# Nanobody substitutions against a cyanobacterial HAD hydrolase

The target is a HAD-superfamily hydrolase (subfamily IA, variant 3) from Cyanophyceae.

Target sequence: MGKNRFKLVIFDCDGVLVDSEPIINRIFAETLTEAGFPITHAEVTQKFIGKSLKTCLEIIEASYKKPLPKNFVELCKEREIAPLQQELQPVSGITEILEQITLPKCVASNSSHRHIQMVLKLTGLLDKFDGKLYSANDVSRPKPFPDVYLYAAEQMNTNPEDCAVIEDSVPGVQAAYAAGMTVFGYAHQSDRTALAEVGAKIVFNDMRQLAQLL

Starting nanobody, numbered sequentially along the chain: QVQLQESGGGLVQAGGSLKLSCTASGLTGRYPIMGWFRQIARKKREFVASIFLKNGTVNYLDSVKGRFIISRDDAKNTLYLQMNSLKPEDTAVYYCAAVGFRLQGKRRKVKDYWGQGTQVTVSS

In silico complex, binder last:
């Protein structure tokens, strides 16, 4: 059993609290196929894991040697809303672990406040954070810059050195490391080596293990 | 005192190249991220490129990806931005930035540092 050396736990949202990526990837594949770029959900998941949306679009356009429609990204975002409302689940084990953690906790995400609130409400996690939700839209620079993590720590009146961050992405780990925080990398669907290489102190793959790590 | 000094800006025709440099002085801490930002007249500064100094991972603004290359020479404490295939829309003042730590008593303070900027003008 470890000592209580942390005074604040800061959670990333998508991929750490809510399991949004399978839904987003399915809508991406369906929308690509309808636009004349045939691809399956499985292919999107396999080929584009860990890549930015724009990198994925560049690969698609190069592969099919034609441009995507100009409104393609907007269409995907519109089409994601109803499936998220119907299908979104919390990350496996997160509900249990949030009940076990007695430290103050908050959320820091590159997503908008509206998105954070929606996905946390849909998964029954919103009330676990007491409105302590922080968005990169409130700061000058998104992850991988440390701004949203530093903002969260400031709002929670906690020194960065006393913060533990739970992240699943390379840019997110980079951001928390740059903030001077201790980072725990959740590598359920991410490359374990990549998270460690950018500064995750420990990489784990089962959210139920988190209480032992803190 | 910490200073970031940019150089290498200038006038170039579309399709041309420029290499920007940013030399840091007075940096006494650790700077996990360095990068380039630009400001087009009457707009907010926008991110252009960054390098994560722990392992060299780079990130780019999508519109410059494949054309711009960020790099660093640790021995010279200098950050570079190689800009190729320049377009008129790349015209801006380019700023070097670093995120670093200074000790203030026993605490680390994260502090951003910015250069004064260097003008890049791309003519059509």
């Amino acid at each position: 059993m470890g000592k209580n050396r942390f005074k604040l736990v800061i959670f990333d949202c998508d991929g750490v609290l809510v399991d949004s990526e399978p839904i987003i990837n399915r809508i991406f594949a369906e929308t690509l196929t309808e636009a004349g770029f045939p691809i399956t959900h499985a292919e999107v998941t396999q080929k584009f894991i860990g890549k930015s949306l724009k990198t994925c679009l560049e690969i698609i356009e190069a592969s099919y040697k034609k441009p995507l429609p100009k409104n393609f990204v907007e269409l995907c975002k519109e089409r994601e809303i109803a499936p998220l409302q119907q299908e979104l689940q919390p990350v496996s084990g997160i509900t249990e672990i949030l009940e076990q953690i007695t430290l103050p906790k908050c959320v820091a995400s590159n997503s908008s406040h509206r998105h954070i609130q929606m996905v946390l409400k849909l998964t029954g996690l919103l009330d676990k954070f007491d409105g302590k939700l922080y968005s990169a839209n409130d700061v000058s620079r998104p992850k991988p810059f440390p701004d949203v993590y530093l903002y969260a720590a400031e709002q929670m009146n906690t020194n960065p050195e006393d913060c533990a961050v739970i992240e699943d992405s390379v840019p997110g780990v980079q951001a928390a490391y740059a903030a001077g925080m201790t980072v725990f990398g959740y590598a359920h669907q991410s490359d374990r080596t990549a998270l460690a290489e950018v500064g995750a102190k420990i990489v784990f793959n089962d959210m139920r293990q988190l209480a032992q790590l803190l | 005192q910490v200073q970031l000094q940019e150089s290498g800006g200038g006038l170039v025709q579309a399709g041309g190249s420029l290499k920007l440099s940013c030399t840091a002085s007075g940096l006494t801490g650790r700077y996990p991220i360095m990068g380039w930002f630009r400001q087009i007249a009457r707009k907010k500064r926008e991110f252009v490129a960054s390098i994560f100094l722990k392992n060299g991972t780079v990130n780019y603004l999508d519109s410059v990806k494949g054309r711009f290359i960020i790099s660093r020479d640790d021995a010279k404490n200098t950050l570079y931005l190689q800009m190729n295939s320049l377009k008129p829309e790349d015209t801006a003042v380019y700023y070097c930035a670093a995120v670093g730590f200074r000790l203030q008593g026993k605490r680390r303070k994260v502090k951003d540092y910015w250069g004064q900027g260097t003008q890049v003008t791309v003519s059509s």

Every structure and outcome here is a computed prediction, and no binding was measured.

## Trial 1

What does P32→V + F101→W + R108→K + K111→R do to the starting nanobody?

It comes out far ahead in the prediction and becomes the incumbent. In CDR1, V32 keeps proline's contacts with target Y177 and A178. In CDR3, W101 trades target A179 for Y177 and hydrogen-bonds to the A178 backbone, which phenylalanine's ring cannot do. K108 and R111 make no lasting contact. Tryptophan plausibly helps, but no substitution is isolated.

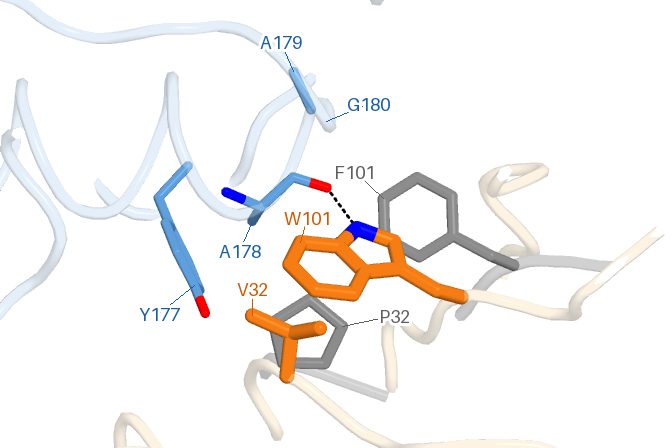
F101→W and P32→V beside target Y177, A178 and G180, with old side chains gray, new ones orange and target residues blue. Throughout, dashed lines are the polar contacts of just the one model drawn; the text goes by what most predictions agree on, which may be fewer bonds.

## Trial 2

How does V32→K + K54→S fare?

It falls far behind the incumbent in the prediction, with no reliable placement on the target. V32 lay against target Y177 and A178, and the binder's K54, in CDR2, against Y177 and V198. Adding a charge at one position and shortening the other may spoil this largely nonpolar fit.

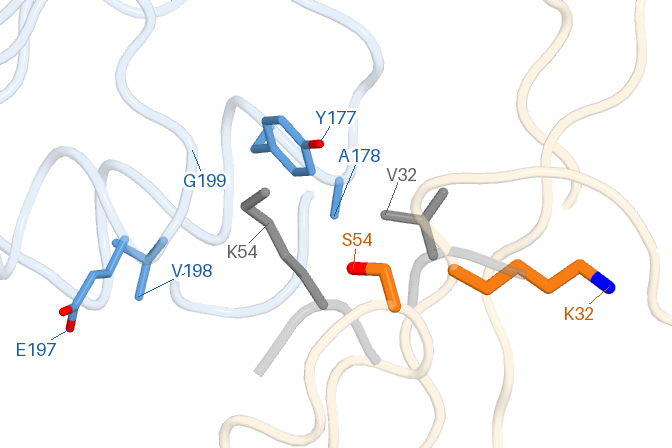
K54→S and V32→K with target Y177, A178 and V198.

## Trial 3

What follows from F52→W + N55→R + W101→E + R107→P?

The prediction puts it far behind, and its docking is uncertain. F52, in CDR2, rested on target Q174, Y177 and V198, while N55 was peripheral. Glutamate removes W101's ring, and proline cannot reproduce R107's salt bridge to target E161. Any of these changes could be responsible.

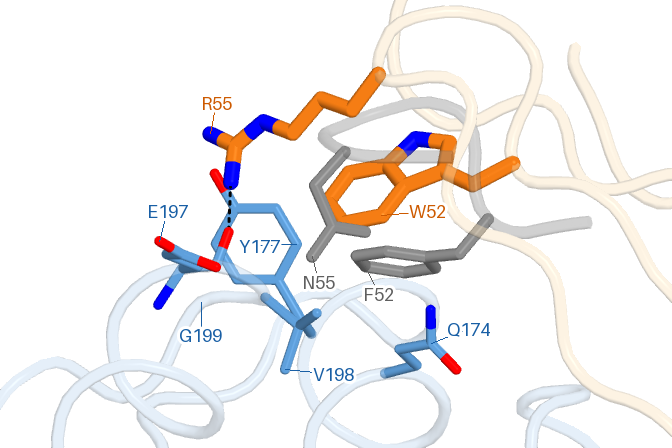
F52→W and N55→R with target Q174, Y177, E197 and V198.

## Trial 4

Where does F52→I + N55→F + R107→G + D112→E land?

It lands far behind in the prediction, without a dependable binding geometry. The binder gives up its ring at 52 and the arginine that paired with target E161. Glutamate keeps the charge of CDR3's D112, but its extra length could disturb the salt bridge to target R141.

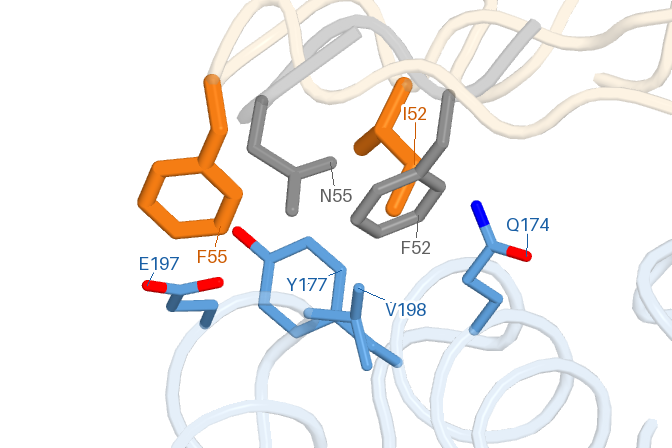
F52→I and N55→F with target Q174, Y177 and V198.

## Trial 5

What happens with F52→W + T57→H?

This pair comes out far behind in the prediction. W52 meets the same target residues as phenylalanine, and H57 settles against target V170, which threonine only grazed. However, the binder's K54 loses target Y177 and V198, and W101's hydrogen bond moves from the A178 backbone to Y177's. Two larger CDR2 side chains may crowd their neighbours.

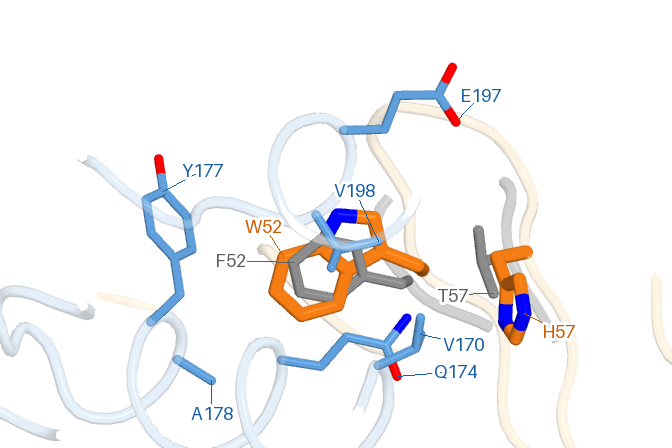
F52→W and T57→H with target V170, Q174, Y177 and V198.

## Trial 6

How does Y31→F + L53→I + T57→S compare?

It comes out ahead in the prediction, and all three substitutions pass into the incumbent. Binder positions 31 and 53 have no persistent target contact before or after. S57 turns a glancing contact into a hydrogen bond with target Q174. Dropping threonine's methyl may let the hydroxyl reach that amide, though indirect help from the other substitutions remains possible.

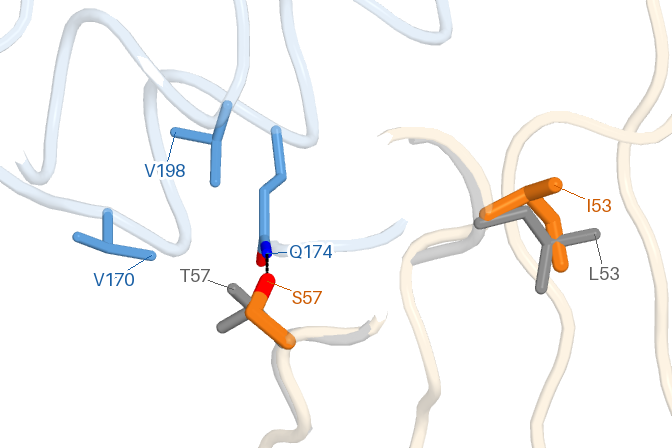
T57→S and L53→I with target V170, Q174 and V198.

## Trial 7

What does I33→P + R107→S + D112→N bring?

The result is far behind in the prediction, with no trustworthy arrangement of the complex. I33, in CDR1, covered target P144 and F145, and proline offers less reach and a constrained backbone. The other substitutions remove the charges that paired with target E161 and R141. These effects cannot be separated.

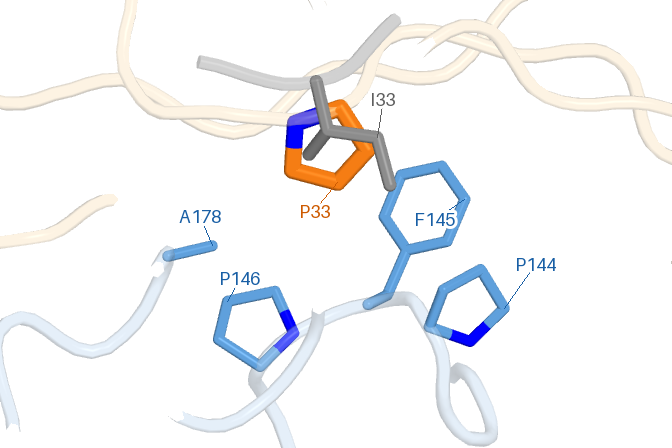
I33→P with target P144, F145 and P146.

## Trial 8

How does F52→L + K54→T + W101→G + V110→F turn out?

It comes out behind in the prediction, and the binder shifts. L52 keeps target Q174 and gains A178, but loses Y177 and V198. T54 only brushes Y177, and G101 loses tryptophan's contacts. In CDR3, F110 keeps target L150 but loses A179. Stripping so much cover from target Y177 probably outweighs the contacts gained elsewhere.

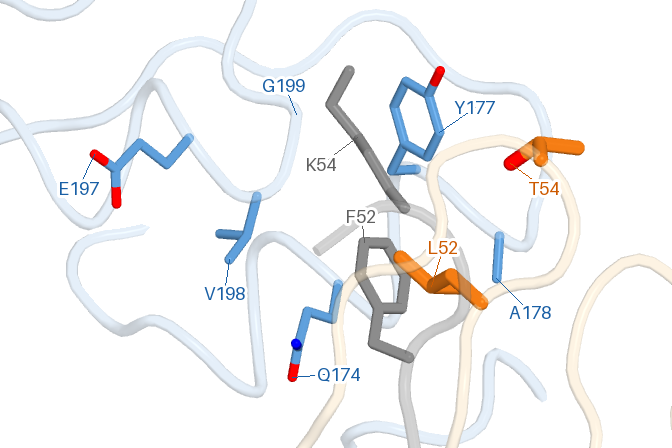
F52→L and K54→T with target Q174, Y177, A178 and V198.

## Trial 9

What is the effect of I33→L + F52→Y + W101→F?

The variant finishes behind in the prediction. L33 keeps target F145 but loses P144. Y52 gains a hydrogen bond to the target's V198 backbone yet leaves Y177. F101 also leaves Y177 and cannot donate tryptophan's hydrogen bond to A178. Even similar side chains seem to fit these surfaces differently.

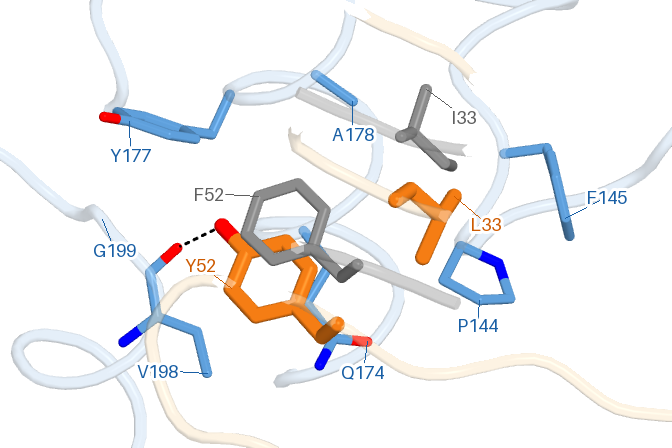
F52→Y and I33→L with target P144, F145, Y177 and V198.

## Trial 10

Where does N55→L + W101→Y + D112→F stand?

The prediction leaves it far behind. L55 gains target Y177, while Y101 gives up that contact and hydrogen-bonds to the backbone of target A178 and G180. F112 replaces the salt bridge to target R141 with contacts to R141, D147 and L150. A nonpolar ring may suit those charged neighbours poorly, but the contacts alone do not explain so large a drop.

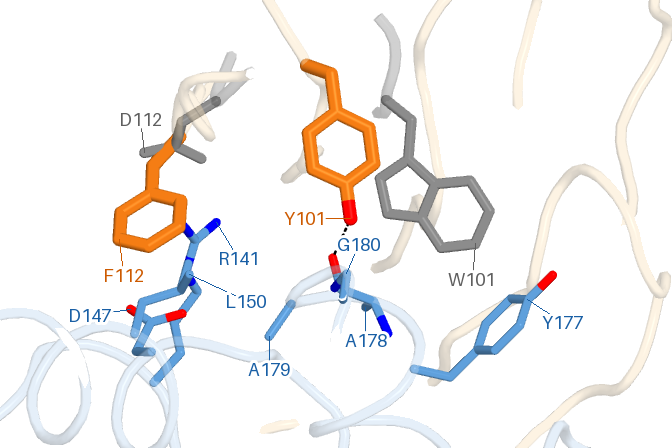
W101→Y and D112→F with target R141, D147, L150, Y177 and A178.

## Trial 11

What comes of G56→N + D112→G?

The pair comes out ahead in the prediction and is carried forward in the incumbent. CDR2 position 56 stays free of lasting contact, and G112 gives up the salt bridge, merely grazing target R141. Elsewhere, framework F37 gains target P142, framework K44 hydrogen-bonds to the target's V139 backbone, and CDR3's A97 meets target F145. Glycine may let the binder settle closer, although N56 could also contribute.

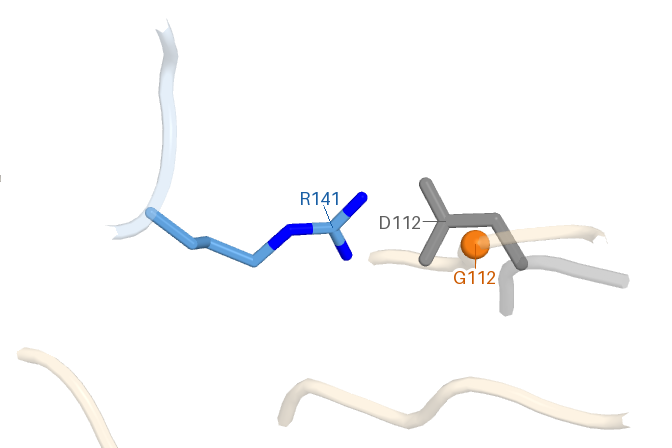
D112→G beside target R141.

## Trial 12

How does K54→H + K108→G + G112→S perform?

It ends up behind in the prediction. H54 only skims target Y177 and E197, where lysine lay along Y177 and V198. G108 loses a backbone hydrogen bond to target E161. S112 gains a hydrogen bond to target R141, but binder K44 loses its bonds to the backbone of target N137 and V139, and W101 loses contact with A178. One new bond apparently does not compensate.

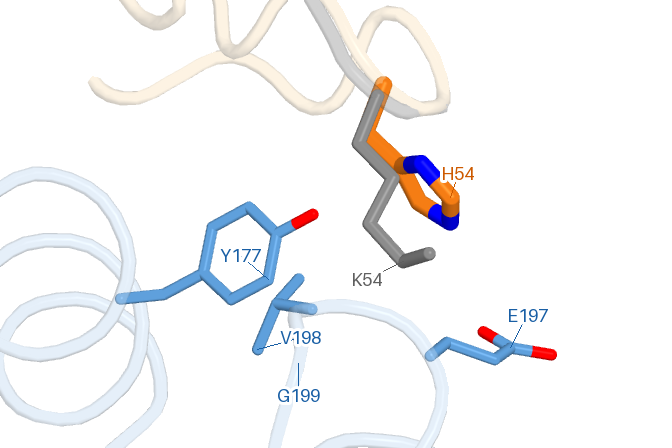
K54→H with target Y177, E197 and V198.

## Trial 13

What does V99→Y + R107→G + Y113→Q change?

The design drops far behind in the prediction. In CDR3, V99 sat against target F145 and P146. Y99 keeps P146 and hydrogen-bonds to target R141 and D147, but leaves F145. Q113 loses a backbone hydrogen bond to R141, while position 107 was already only lightly engaged. The new polar contacts may be a poor exchange for nonpolar cover on F145.

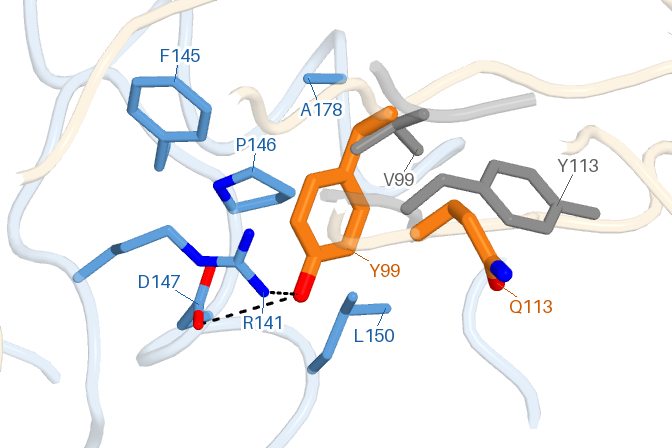
V99→Y and Y113→Q with target R141, F145, P146 and D147.

## Trial 14

What happens under V110→I + G112→R?

The prediction places it far behind, with the binder displaced. I110 retains target L150 but loses A179, and R112 only grazes target L150 and P160. Binder K44 and Y113 lose their hydrogen bonds to the target's N137–R141 stretch. Added bulk, with a positive charge introduced near target R141, may push this side of the interface apart.

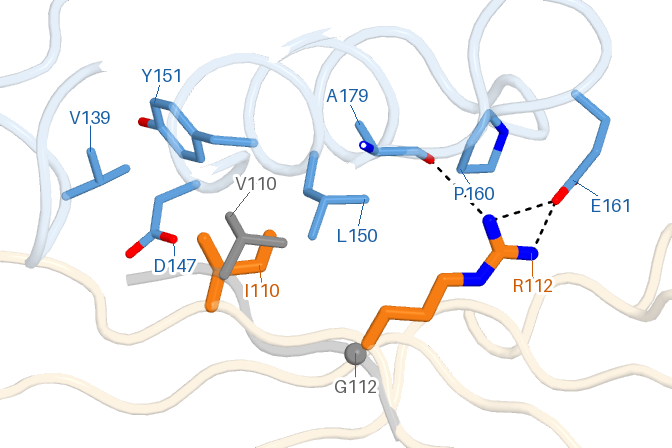
V110→I and G112→R with target L150, P160 and A179, the old binder overlaid on the new pose.

## Trial 15

How does F52→Y + V99→N + W101→Y + Y113→W do?

It comes out far behind in the prediction and docks differently. Y52 moves to target P160 and Y101 to target E154, both abandoning Y177. N99 exchanges target F145 and P146 for L150 and hydrogen bonds to R141 and D147. W113 keeps the backbone bond to R141. Changing several anchoring residues together probably undermines the earlier orientation.

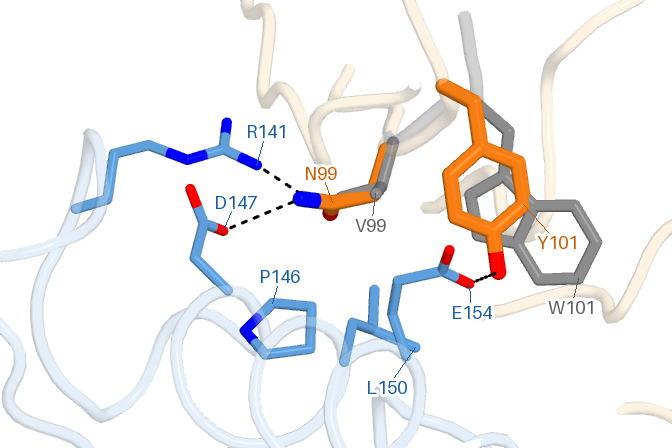
V99→N and W101→Y with target R141, D147 and E154, the old binder overlaid on the new pose.

## Trial 16

What results from V32→N + S57→K + A97→F + A98→I?

This set trails far behind in the prediction, and its position on the target is unresolved. Asparagine puts a polar group where V32 met target Y177 and A178, and lysine replaces the hydroxyl that bonded to target Q174. Both alanines lay near target F145, where larger residues may not fit.

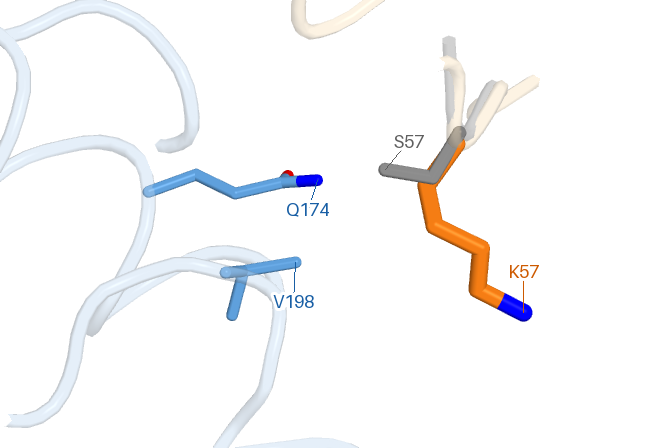
S57→K with target Q174 and V198, the variant overlaid on the earlier design's pose.

## Trial 17

Where does I33→M + G35→W + S50→M + R107→H finish?

It finishes far behind in the prediction. M33 trades target F145 for A178. W35 in CDR1 and M50 in CDR2 turn light touches into contacts with target F145 and P144 respectively, and H107 hydrogen-bonds to target E161. Yet framework F37 loses target P142, and K44 loses its bonds to the target backbone. The extra bulk may prop the framework away.

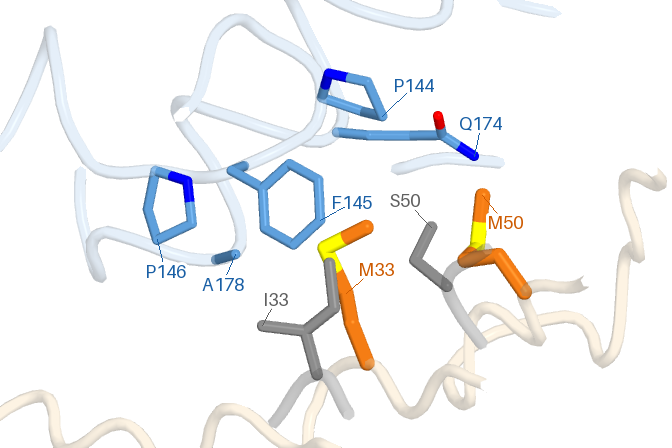
I33→M and S50→M with target P144, F145 and A178.

## What the target wants from a binder

The best design is the incumbent from trial 11, which comes out far ahead of the start and has a confidently predicted interface. It carries Y31→F + P32→V + L53→I + G56→N + T57→S + F101→W + R108→K + K111→R + D112→G.

Final nanobody: QVQLQESGGGLVQAGGSLKLSCTASGLTGRFVIMGWFRQIARKKREFVASIFIKNNSVNYLDSVKGRFIISRDDAKNTLYLQMNSLKPEDTAVYYCAAVGWRLQGKRKKVRGYWGQGTQVTVSS

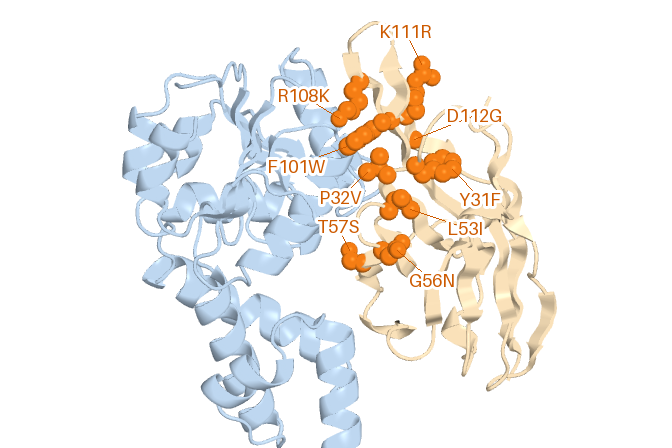
The whole final complex, with the target pale blue, the binder pale orange and side chains that differ from the start as orange spheres.

The predictions favor covering two target surfaces, though every trial combined substitutions, so individual preferences are inferences. The first is the helical face bearing Q174, Y177 and A178, together with nearby V198. Here the binder does best with compact, nonpolar V32, aromatic F52, the long chain of K54, and W101, which supplies both a broad ring and a hydrogen-bond donor. Small, polar S57 joins N59 in bonding to target Q174.

The second is the target's R141–P146 stretch, centred on F145. It favors nonpolar binder residues: I33, framework F37 and F47, and small A97 and V99, with V110 alongside on target L150 and A179. Glycine at 112 does best, perhaps by leaving room for binder K44 and Y113 to form their hydrogen bonds.

The predictions argue against polar replacements at binder positions 32 and 99, replacing F52, K54 or W101, and adding bulk at 35, 50, 57, 97, 110 or 112. Every variant replacing R107 also falls behind, though its light final contacts do not explain why. Above all, they disfavor gaining a new contact at the cost of the fit around target Y177 and F145.